# Side-chain swaps in a nanobody against a TolC family protein

The target is a TolC family protein from a Verrucomicrobiota bacterium, possibly just one domain of it. The site is a mostly helical surface with acidic, aromatic and aliphatic side chains, and the binder is a 122-residue nanobody. Every structure and verdict here comes from prediction, not from measurement.

Target sequence: MTEQKMRDEISRQVVEAFTRFQSLNEQIDAAARALDAAEEGLRLAQTRKDFAVGIVLETIQAEQDLTRTRLDYFKVIVEFNKAQYALSKATGKL

Starting nanobody: QVQLQESGGGSVQAGGSLKLSCAASGRTSSLLSMGWFRQAPGQDREFVATIEWDGSTDYADSVKGRFTISRDNAKNTGYLQMNSLKPEDTAVYYCAASRAWPVGLPEFWPYWGQGTQVTVSS

Co-folded model of the target and the binder:
Amino acid sequence: MTEQKMRDEISRQVVEAFTRFQSLNEQIDAAARALDAAEEGLRLAQTRKDFAVGIVLETIQAEQDLTRTRLDYFKVIVEFNKAQYALSKATGKL
Amino acid sequence: QVQLQESGGGSVQAGGSLKLSCAASGRTSSLLSMGWFRQAPGQDREFVATIEWDGSTDYADSVKGRFTISRDNAKNTGYLQMNSLKPEDTAVYYCAASRAWPVGLPEFWPYWGQGTQVTVSS
């Protein structure tokens, strides 16, 4: 079954689910980049504190940013799961 | 972003064993799921096995008890140990990866390797 033939058989509801799924893959990549940056931020703050050139507040702020970024990442994963369920129902697979 | 490279394919006699490897490179953080799929000539790509970051696994019924998926998170590498190989296992084997928890349908996986040929002769 080619991609073109599948599209010819897809309803509007299936197209909407597929489009959302594709968009969520891009959002997952962006959230993963944000998570990498927050983890690097924490490592830098801890290193600066260990060498007595940073303060505890910098580390606390970096830990809070990392926690928020992890929650944001999990939110996108939840939306991904909803999208794959919707696509699976629309295409009759699974 | 993420590149996957399979290795370890080849030709074996029925009853033999092969171990496939899948090395991930690029932005490999948060690769929560790795999986193996296969495609025989004239057929659709089918699910073989998945392994999650925490080691949880799932297998297609046709390979349960014969194949074992594993991963080394420090090396960003997945493995598929294939034992008791049968001629019907002949296919191109594809590694796949995701930053989420996709189910065993190819369309839910964003990252793919180029595939490695496995041939099992009678």

Numbering is sequential along each chain, not by an antibody scheme. Target residues are marked as such; all others belong to the nanobody. Each mutant is made from, and compared with, the parent sequence, meaning the best design so far.

## Ala100Gln + Pro110Tyr

In CDR3, Ala100 rests against target Phe80 and Pro110 against target Asn25. The binder bearing both swaps is predicted to fall far short of the parent sequence. It has no reliable placement on the target. Both replacements are bulkier and may crowd the interface, though neither can be blamed individually.

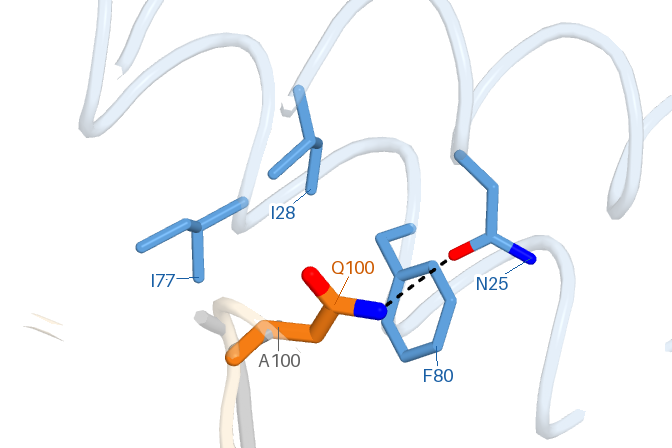
Ala100Gln near target Ile77 and Phe80, with the old side chain in gray, the new one in orange and target residues in blue. Here and below, any dashes link polar atoms that lie close in one sampled model; the description keeps to bonds found in a majority of the models.

## Trp101Thr + Val103Pro + Phe108Leu

These CDR3 residues cover target Ile77 (Trp101), Gln84 (Val103), and Phe21, Gln84 and Leu87 (Phe108). The backbones of Trp101 and Val103 also hydrogen-bond to target Gln84. Under these swaps, the modelled interface becomes much weaker. No dependable pose emerges. Two aromatic rings are gone and proline has no backbone NH to donate, any of which could matter.

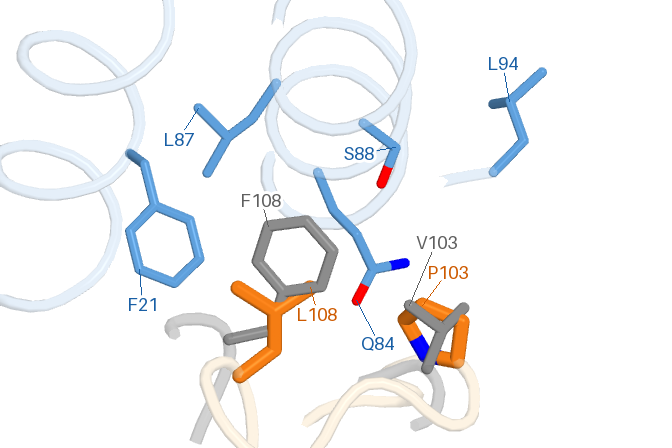
Phe108Leu and Val103Pro near target Phe21, Gln84 and Leu87.

## Arg99Tyr

Arg99 in CDR3 forms a salt bridge with target Asp29, lies against target Ile28 and Ala32, and hydrogen-bonds through its backbone to target Tyr73. All told, the mutant is predicted to bind more weakly. Its position on the target is uncertain, but a neutral tyrosine cannot supply the salt bridge, which is a likely cost.

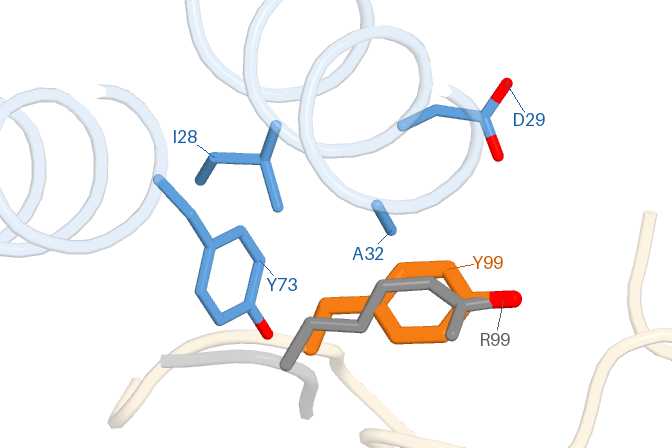
Arg99Tyr near target Ile28, Asp29 and Tyr73.

## Arg27Lys + Ser30Gly + Leu105Pro

In CDR1, Arg27 pairs with target Asp36 and leans on target Arg33, while Ser30 grazes target Leu35 and Tyr73. Leu105 in CDR3 touches target Lys93. Computed binding is far weaker than for the parent sequence. There is no trustworthy pose to explain this, although glycine and proline could each alter a loop's shape.

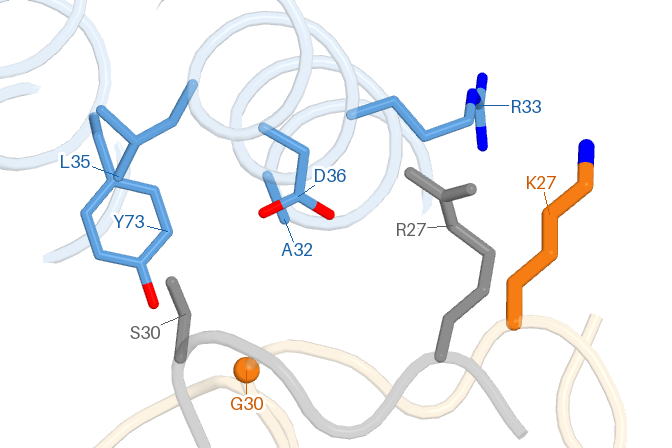
Arg27Lys and Ser30Gly near target Arg33, Leu35 and Asp36.

## Ser30His

Ser30 only just reaches target Leu35 and Tyr73. The binder bearing Ser30His outperforms the parent sequence in the prediction. His30 sits against target Leu35 and hydrogen-bonds to target Asp36, so a larger polar side chain appears to span a gap that serine leaves open. This mutant becomes the parent sequence.

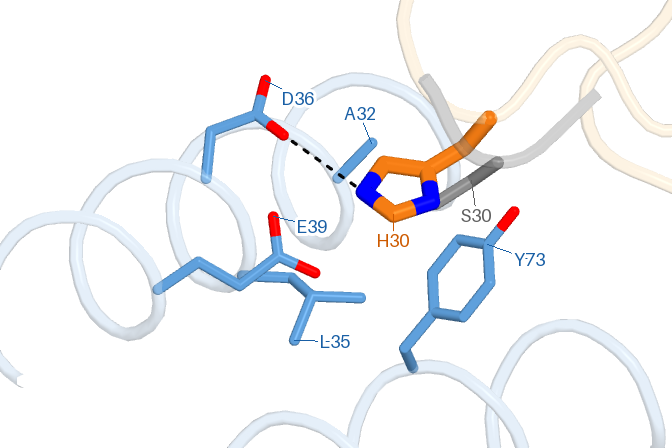
Ser30His near target Leu35, Asp36 and Glu39.

## His30Arg + Leu32Asn

His30 contacts target Leu35 and Asp36, and its CDR1 neighbour Leu32 brushes target Tyr73 and Ile77. With these swaps, the interface is expected to become stronger. Arg30 lies along target Ala32 and Leu35 and forms salt bridges with target Asp36 and Glu39, while Asn32 hydrogen-bonds to target Tyr73. Arginine's long stem and charged tip suit nonpolar residues bordering an acidic pair, but either swap could account for the gain. Both are carried forward.

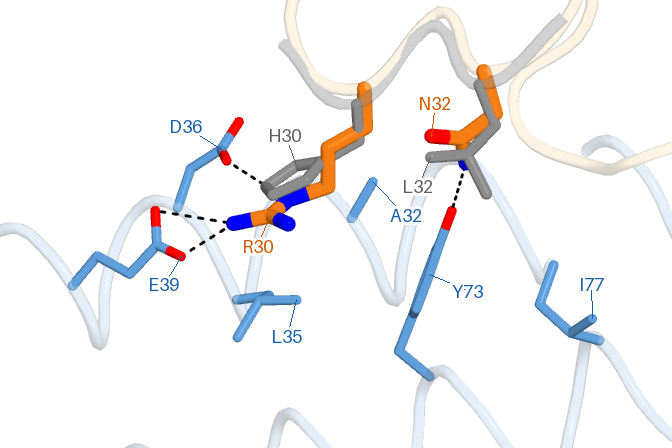
His30Arg and Leu32Asn near target Leu35, Asp36, Glu39 and Tyr73.

## Asn32Thr + Arg99Gln

Asn32 and the backbone of Arg99 hydrogen-bond to target Tyr73, and the Arg99 side chain meets target Ile28 and Asp29. Overall, this mutant is predicted to bind more weakly. Thr32 makes no lasting contact, and Gln99 keeps only the backbone bond. Losing the hydrogen bond, the salt bridge or both probably explains the drop.

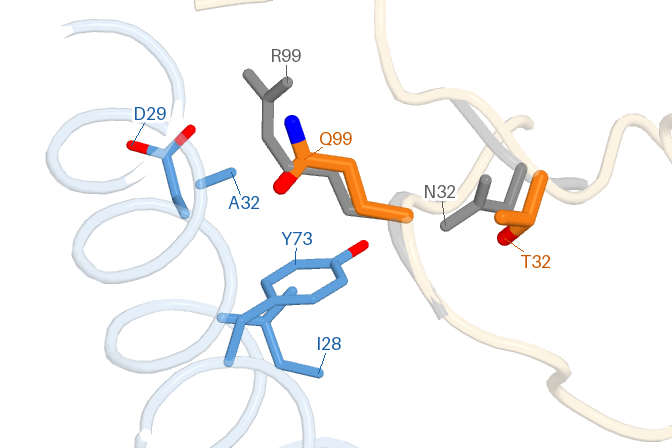
Arg99Gln and Asn32Thr near target Asp29 and Tyr73.

## Ser29Tyr + Ala100Pro + Val103Ser

Ser29 in CDR1 hydrogen-bonds to target Asp36, Ala100 touches target Phe80, and Val103 meets target Gln84. Modelled binding is much poorer than for the parent sequence. The mutant finds no convincing pose. Proline might distort CDR3 or tyrosine crowd CDR1, but the effects cannot be separated.

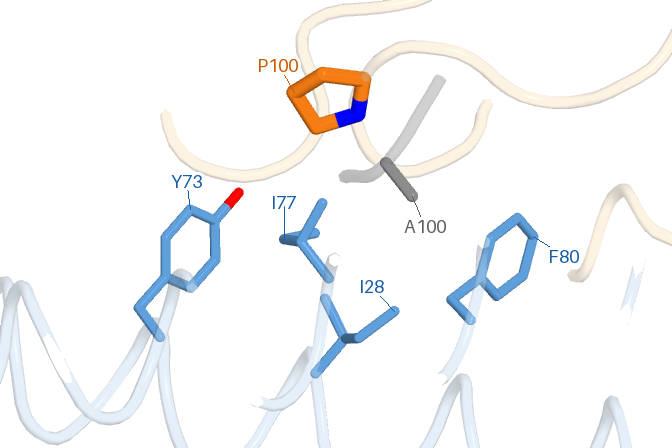
Ala100Pro near target Ile77 and Phe80, with the mutant laid onto the earlier design's pose.

## Arg99Lys

Arg99 contacts target Ile28, Asp29 and Tyr73. The binder bearing Arg99Lys is predicted to perform about like the parent sequence. Lys99 retains the salt bridge to target Asp29 and the backbone bond, while the contact with target Ile28 and the bridge from Arg27 to target Asp36 lapse. Positive charge seems to matter more here than arginine's particular shape. The parent sequence keeps Arg99.

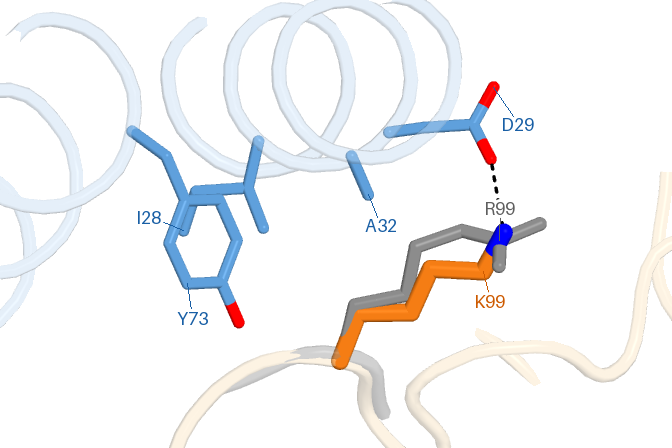
Arg99Lys near target Ile28, Asp29 and Tyr73.

## Val103Asn + Glu107Ile

Val103 lies against target Gln84 and bonds to it through the backbone; Glu107 in CDR3 skims target Phe21. Under this pair of swaps, the computed interface becomes weaker. Asn103 loses target Gln84 and only grazes target Asn81, while Ile107 settles on target Leu87 and Ser88. Pro102 leaves target Phe80, and Phe108 moves there from target Leu87. The loop appears to have shifted to a less favorable seat.

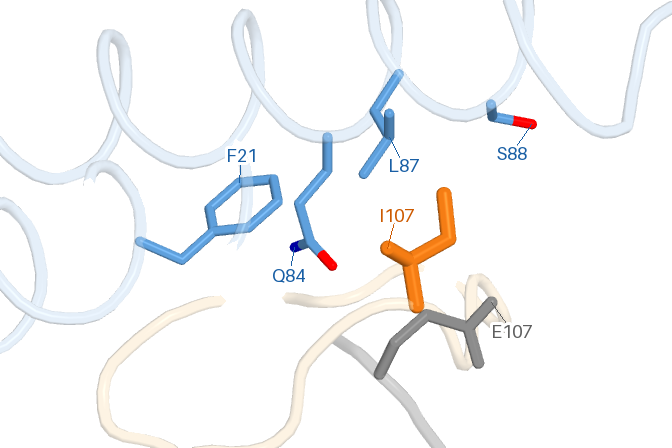
Glu107Ile near target Leu87 and Ser88, with the old binder laid onto the new pose.

## Ser29Arg + Arg99Tyr + Tyr111Phe

Ser29 bonds to target Asp36, Arg99 pairs with target Asp29, and Tyr111 in CDR3 lightly touches that same aspartate. Taken together, the swaps give far weaker predicted binding. Arg29 gains salt bridges to target Asp36 and Glu39. Tyr99 lies against target Ile28 and Asp29 with no charge to offer, and Phe111 has no stable contact. New bridges to acids that Arg30 already serves apparently do not make up for the losses at target Asp29.

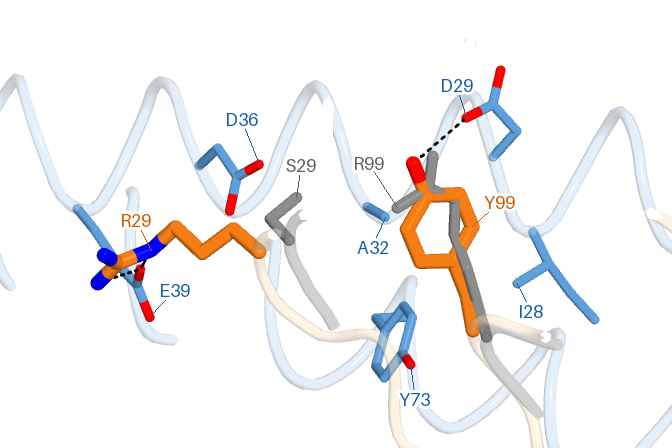
Arg99Tyr and Ser29Arg near target Asp29, Asp36 and Glu39.

## Ser29Arg + Arg99Ser + Glu107Arg

Ser29 and Arg99 engage target Asp36 and Asp29 respectively, and Glu107 is at the edge of target Phe21. In the model, this mutant binds far less strongly than the parent sequence. Arg29 again bridges target Asp36 and Glu39, but Ser99 loses both the salt bridge and the backbone bond. Arg107 only brushes nonpolar target Val14, Phe21 and Leu87. Where a positive charge sits seems to count for more than how many there are.

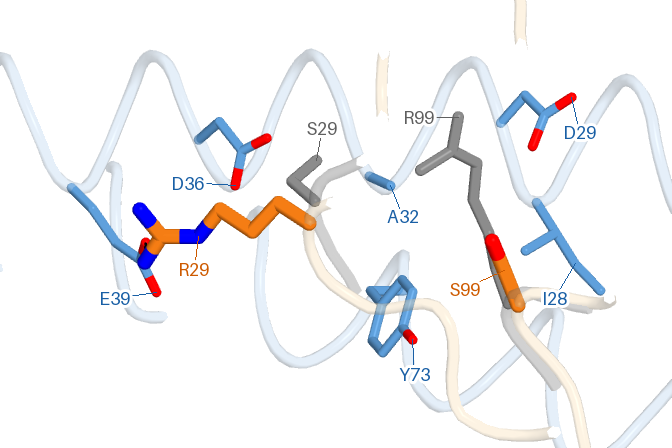
Arg99Ser and Ser29Arg near target Asp29, Asp36 and Glu39.

## Pro102Ala

Pro102 in CDR3 rests on target Phe80. The binder bearing Pro102Ala is expected to underperform the parent sequence. Ala102 makes only a glancing contact with target Gln84, and Asn32 loses its bond to target Tyr73. The proline ring probably provides both a packing surface and stiffness in the loop.

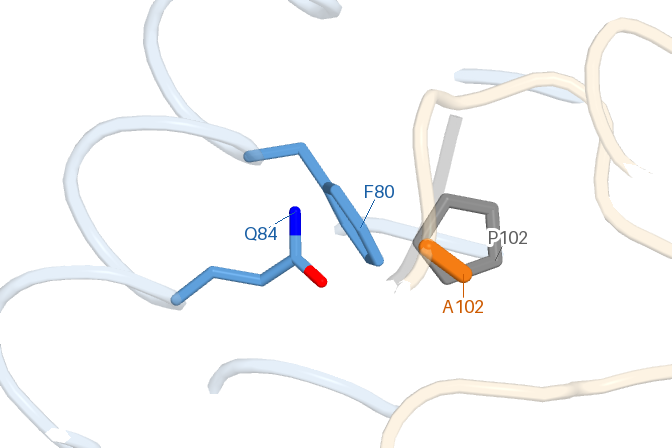
Pro102Ala near target Phe80 and Gln84.

## Arg99Lys + Val103Arg + Glu107Ile

Arg99 pairs with target Asp29, Val103 holds target Gln84, and Glu107 hardly reaches target Phe21. Under these swaps, the predicted interface becomes stronger. Lys99 keeps the salt bridge, Arg103 keeps the packing and backbone bond with target Gln84, and Ile107 covers target Ala17, Phe18 and Phe21. Arg27 loses its bridge to target Asp36.

Since Arg99Lys alone changes little, the gain probably involves the other two swaps. Isoleucine suits this hydrophobic patch better than glutamate does, yet it lands elsewhere when paired with Asn103, so its value may depend on how the loop sits. All three swaps enter the parent sequence.

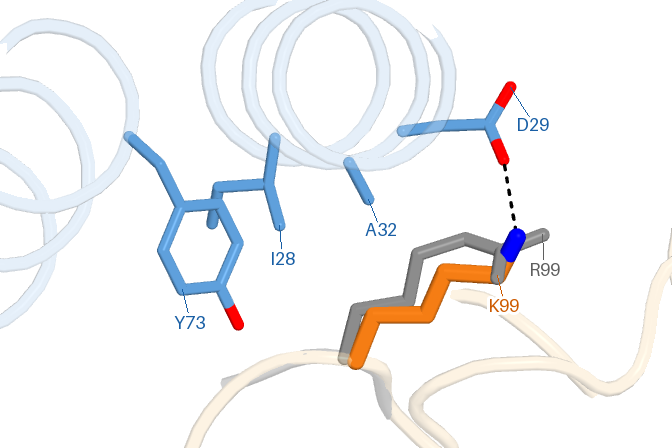
Arg99Lys near target Ile28, Asp29 and Tyr73.

## Trp101Met + Phe108Gln

Trp101 covers target Ile77. Phe108 sits among target Phe21, Gln84 and Leu87, with a backbone bond to target Asn25. All told, the mutant is computed to bind more weakly. Met101 gives up target Ile77 and makes a backbone bond to target Gln84; Gln108 keeps its contacts except target Leu87. Elsewhere, Ile107 loses target Phe21 and Arg30 loses target Ala32. A few new contacts, including Leu105 with target Leu87, apparently cannot replace the aromatic packing.

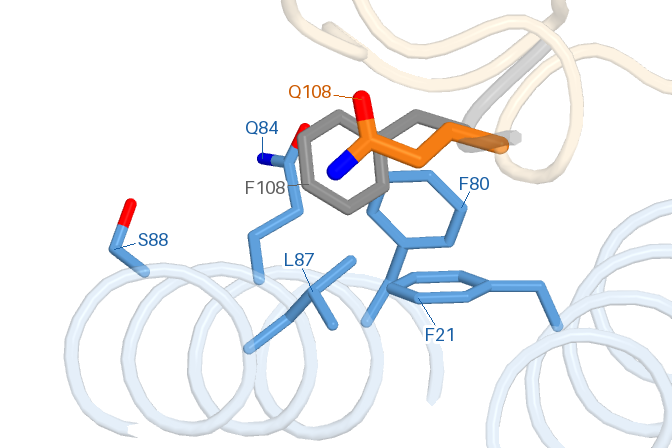
Phe108Gln near target Phe21, Gln84 and Leu87.

## Pro110Leu

Pro110 lies against target Asn25. Predicted binding for this mutant is weaker than for the parent sequence. Leu110 touches the same residue, so the contacts do not explain the result. Proline may help hold the loop's shape.

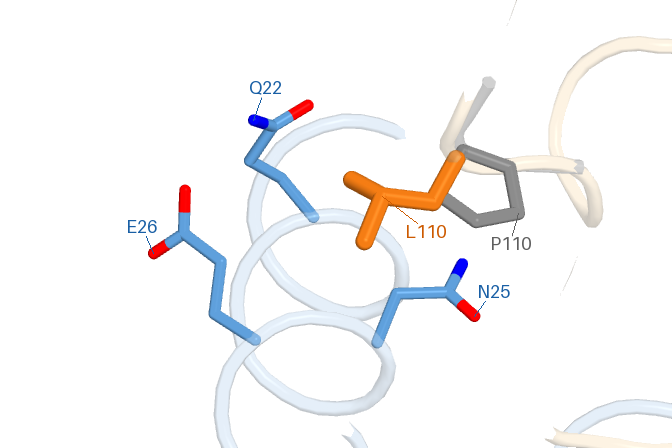
Pro110Leu near target Gln22, Asn25 and Glu26.

## Pro102Leu

Pro102 sits against target Phe80. The binder bearing Pro102Leu is predicted to do far worse than the parent sequence. Leu102 still meets target Phe80, so no lost contact accounts for this. With alanine also unfavorable, the likely requirement is proline's compact ring and constrained backbone.

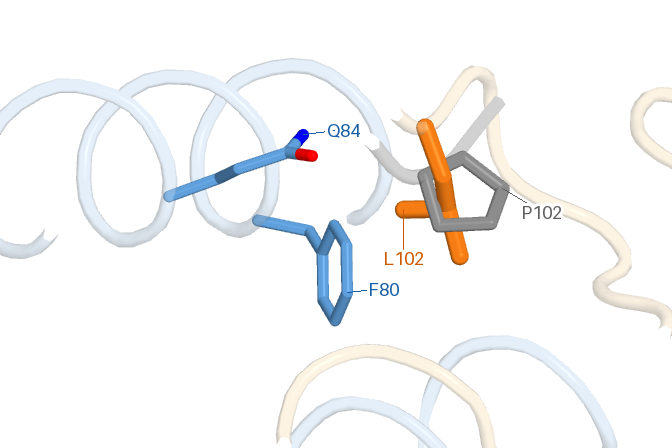
Pro102Leu near target Phe80 and Gln84.

## The resulting design

The best design carries Ser30Arg + Leu32Asn + Arg99Lys + Val103Arg + Glu107Ile. It is predicted to bind far better than the starting nanobody, with a confidently modelled interface.

Final sequence: QVQLQESGGGSVQAGGSLKLSCAASGRTSRLNSMGWFRQAPGQDREFVATIEWDGSTDYADSVKGRFTISRDNAKNTGYLQMNSLKPEDTAVYYCAASKAWPRGLPIFWPYWGQGTQVTVSS

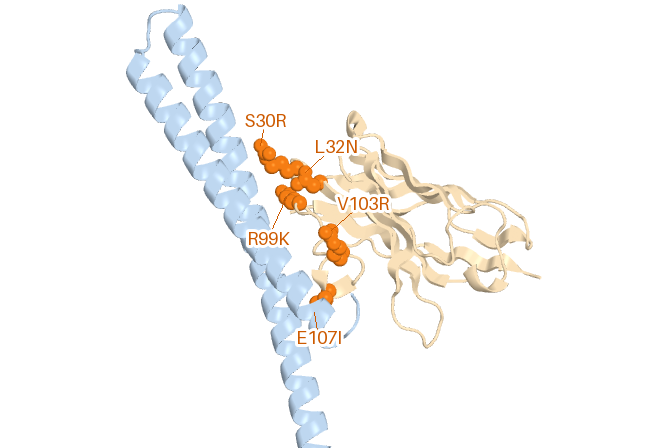
The whole final complex, with the target in pale blue, the binder in pale orange and side chains that differ from the start as orange spheres.

## What this target wants

The predictions favor positive charge at two acidic spots: arginine at binder position 30 for target Asp36 and Glu39, and lysine or arginine at 99 for target Asp29. Ser29, Asn32 and Tyr111 add hydrogen bonds to target Asp36, Tyr73 and Asp29 respectively.

Along the nonpolar surface, the favored design places Ala100 and Pro102 on target Phe80, Trp101 on target Ile77, Ile107 on target Ala17, Phe18 and Phe21, and Phe108 on target Phe21 and Leu87. Position 103 appears to need a residue that preserves packing and a backbone bond with target Gln84, as valine and arginine do.

Single swaps argue against replacing Pro102 or Pro110, or putting tyrosine at 99. With less certainty, because they are seen only in combination, the predictions also disfavor other neutral residues at 99, bulky ones at 29, changes to Ala100, proline or short polar residues at 103, and loss of the aromatic rings at 101 and 108.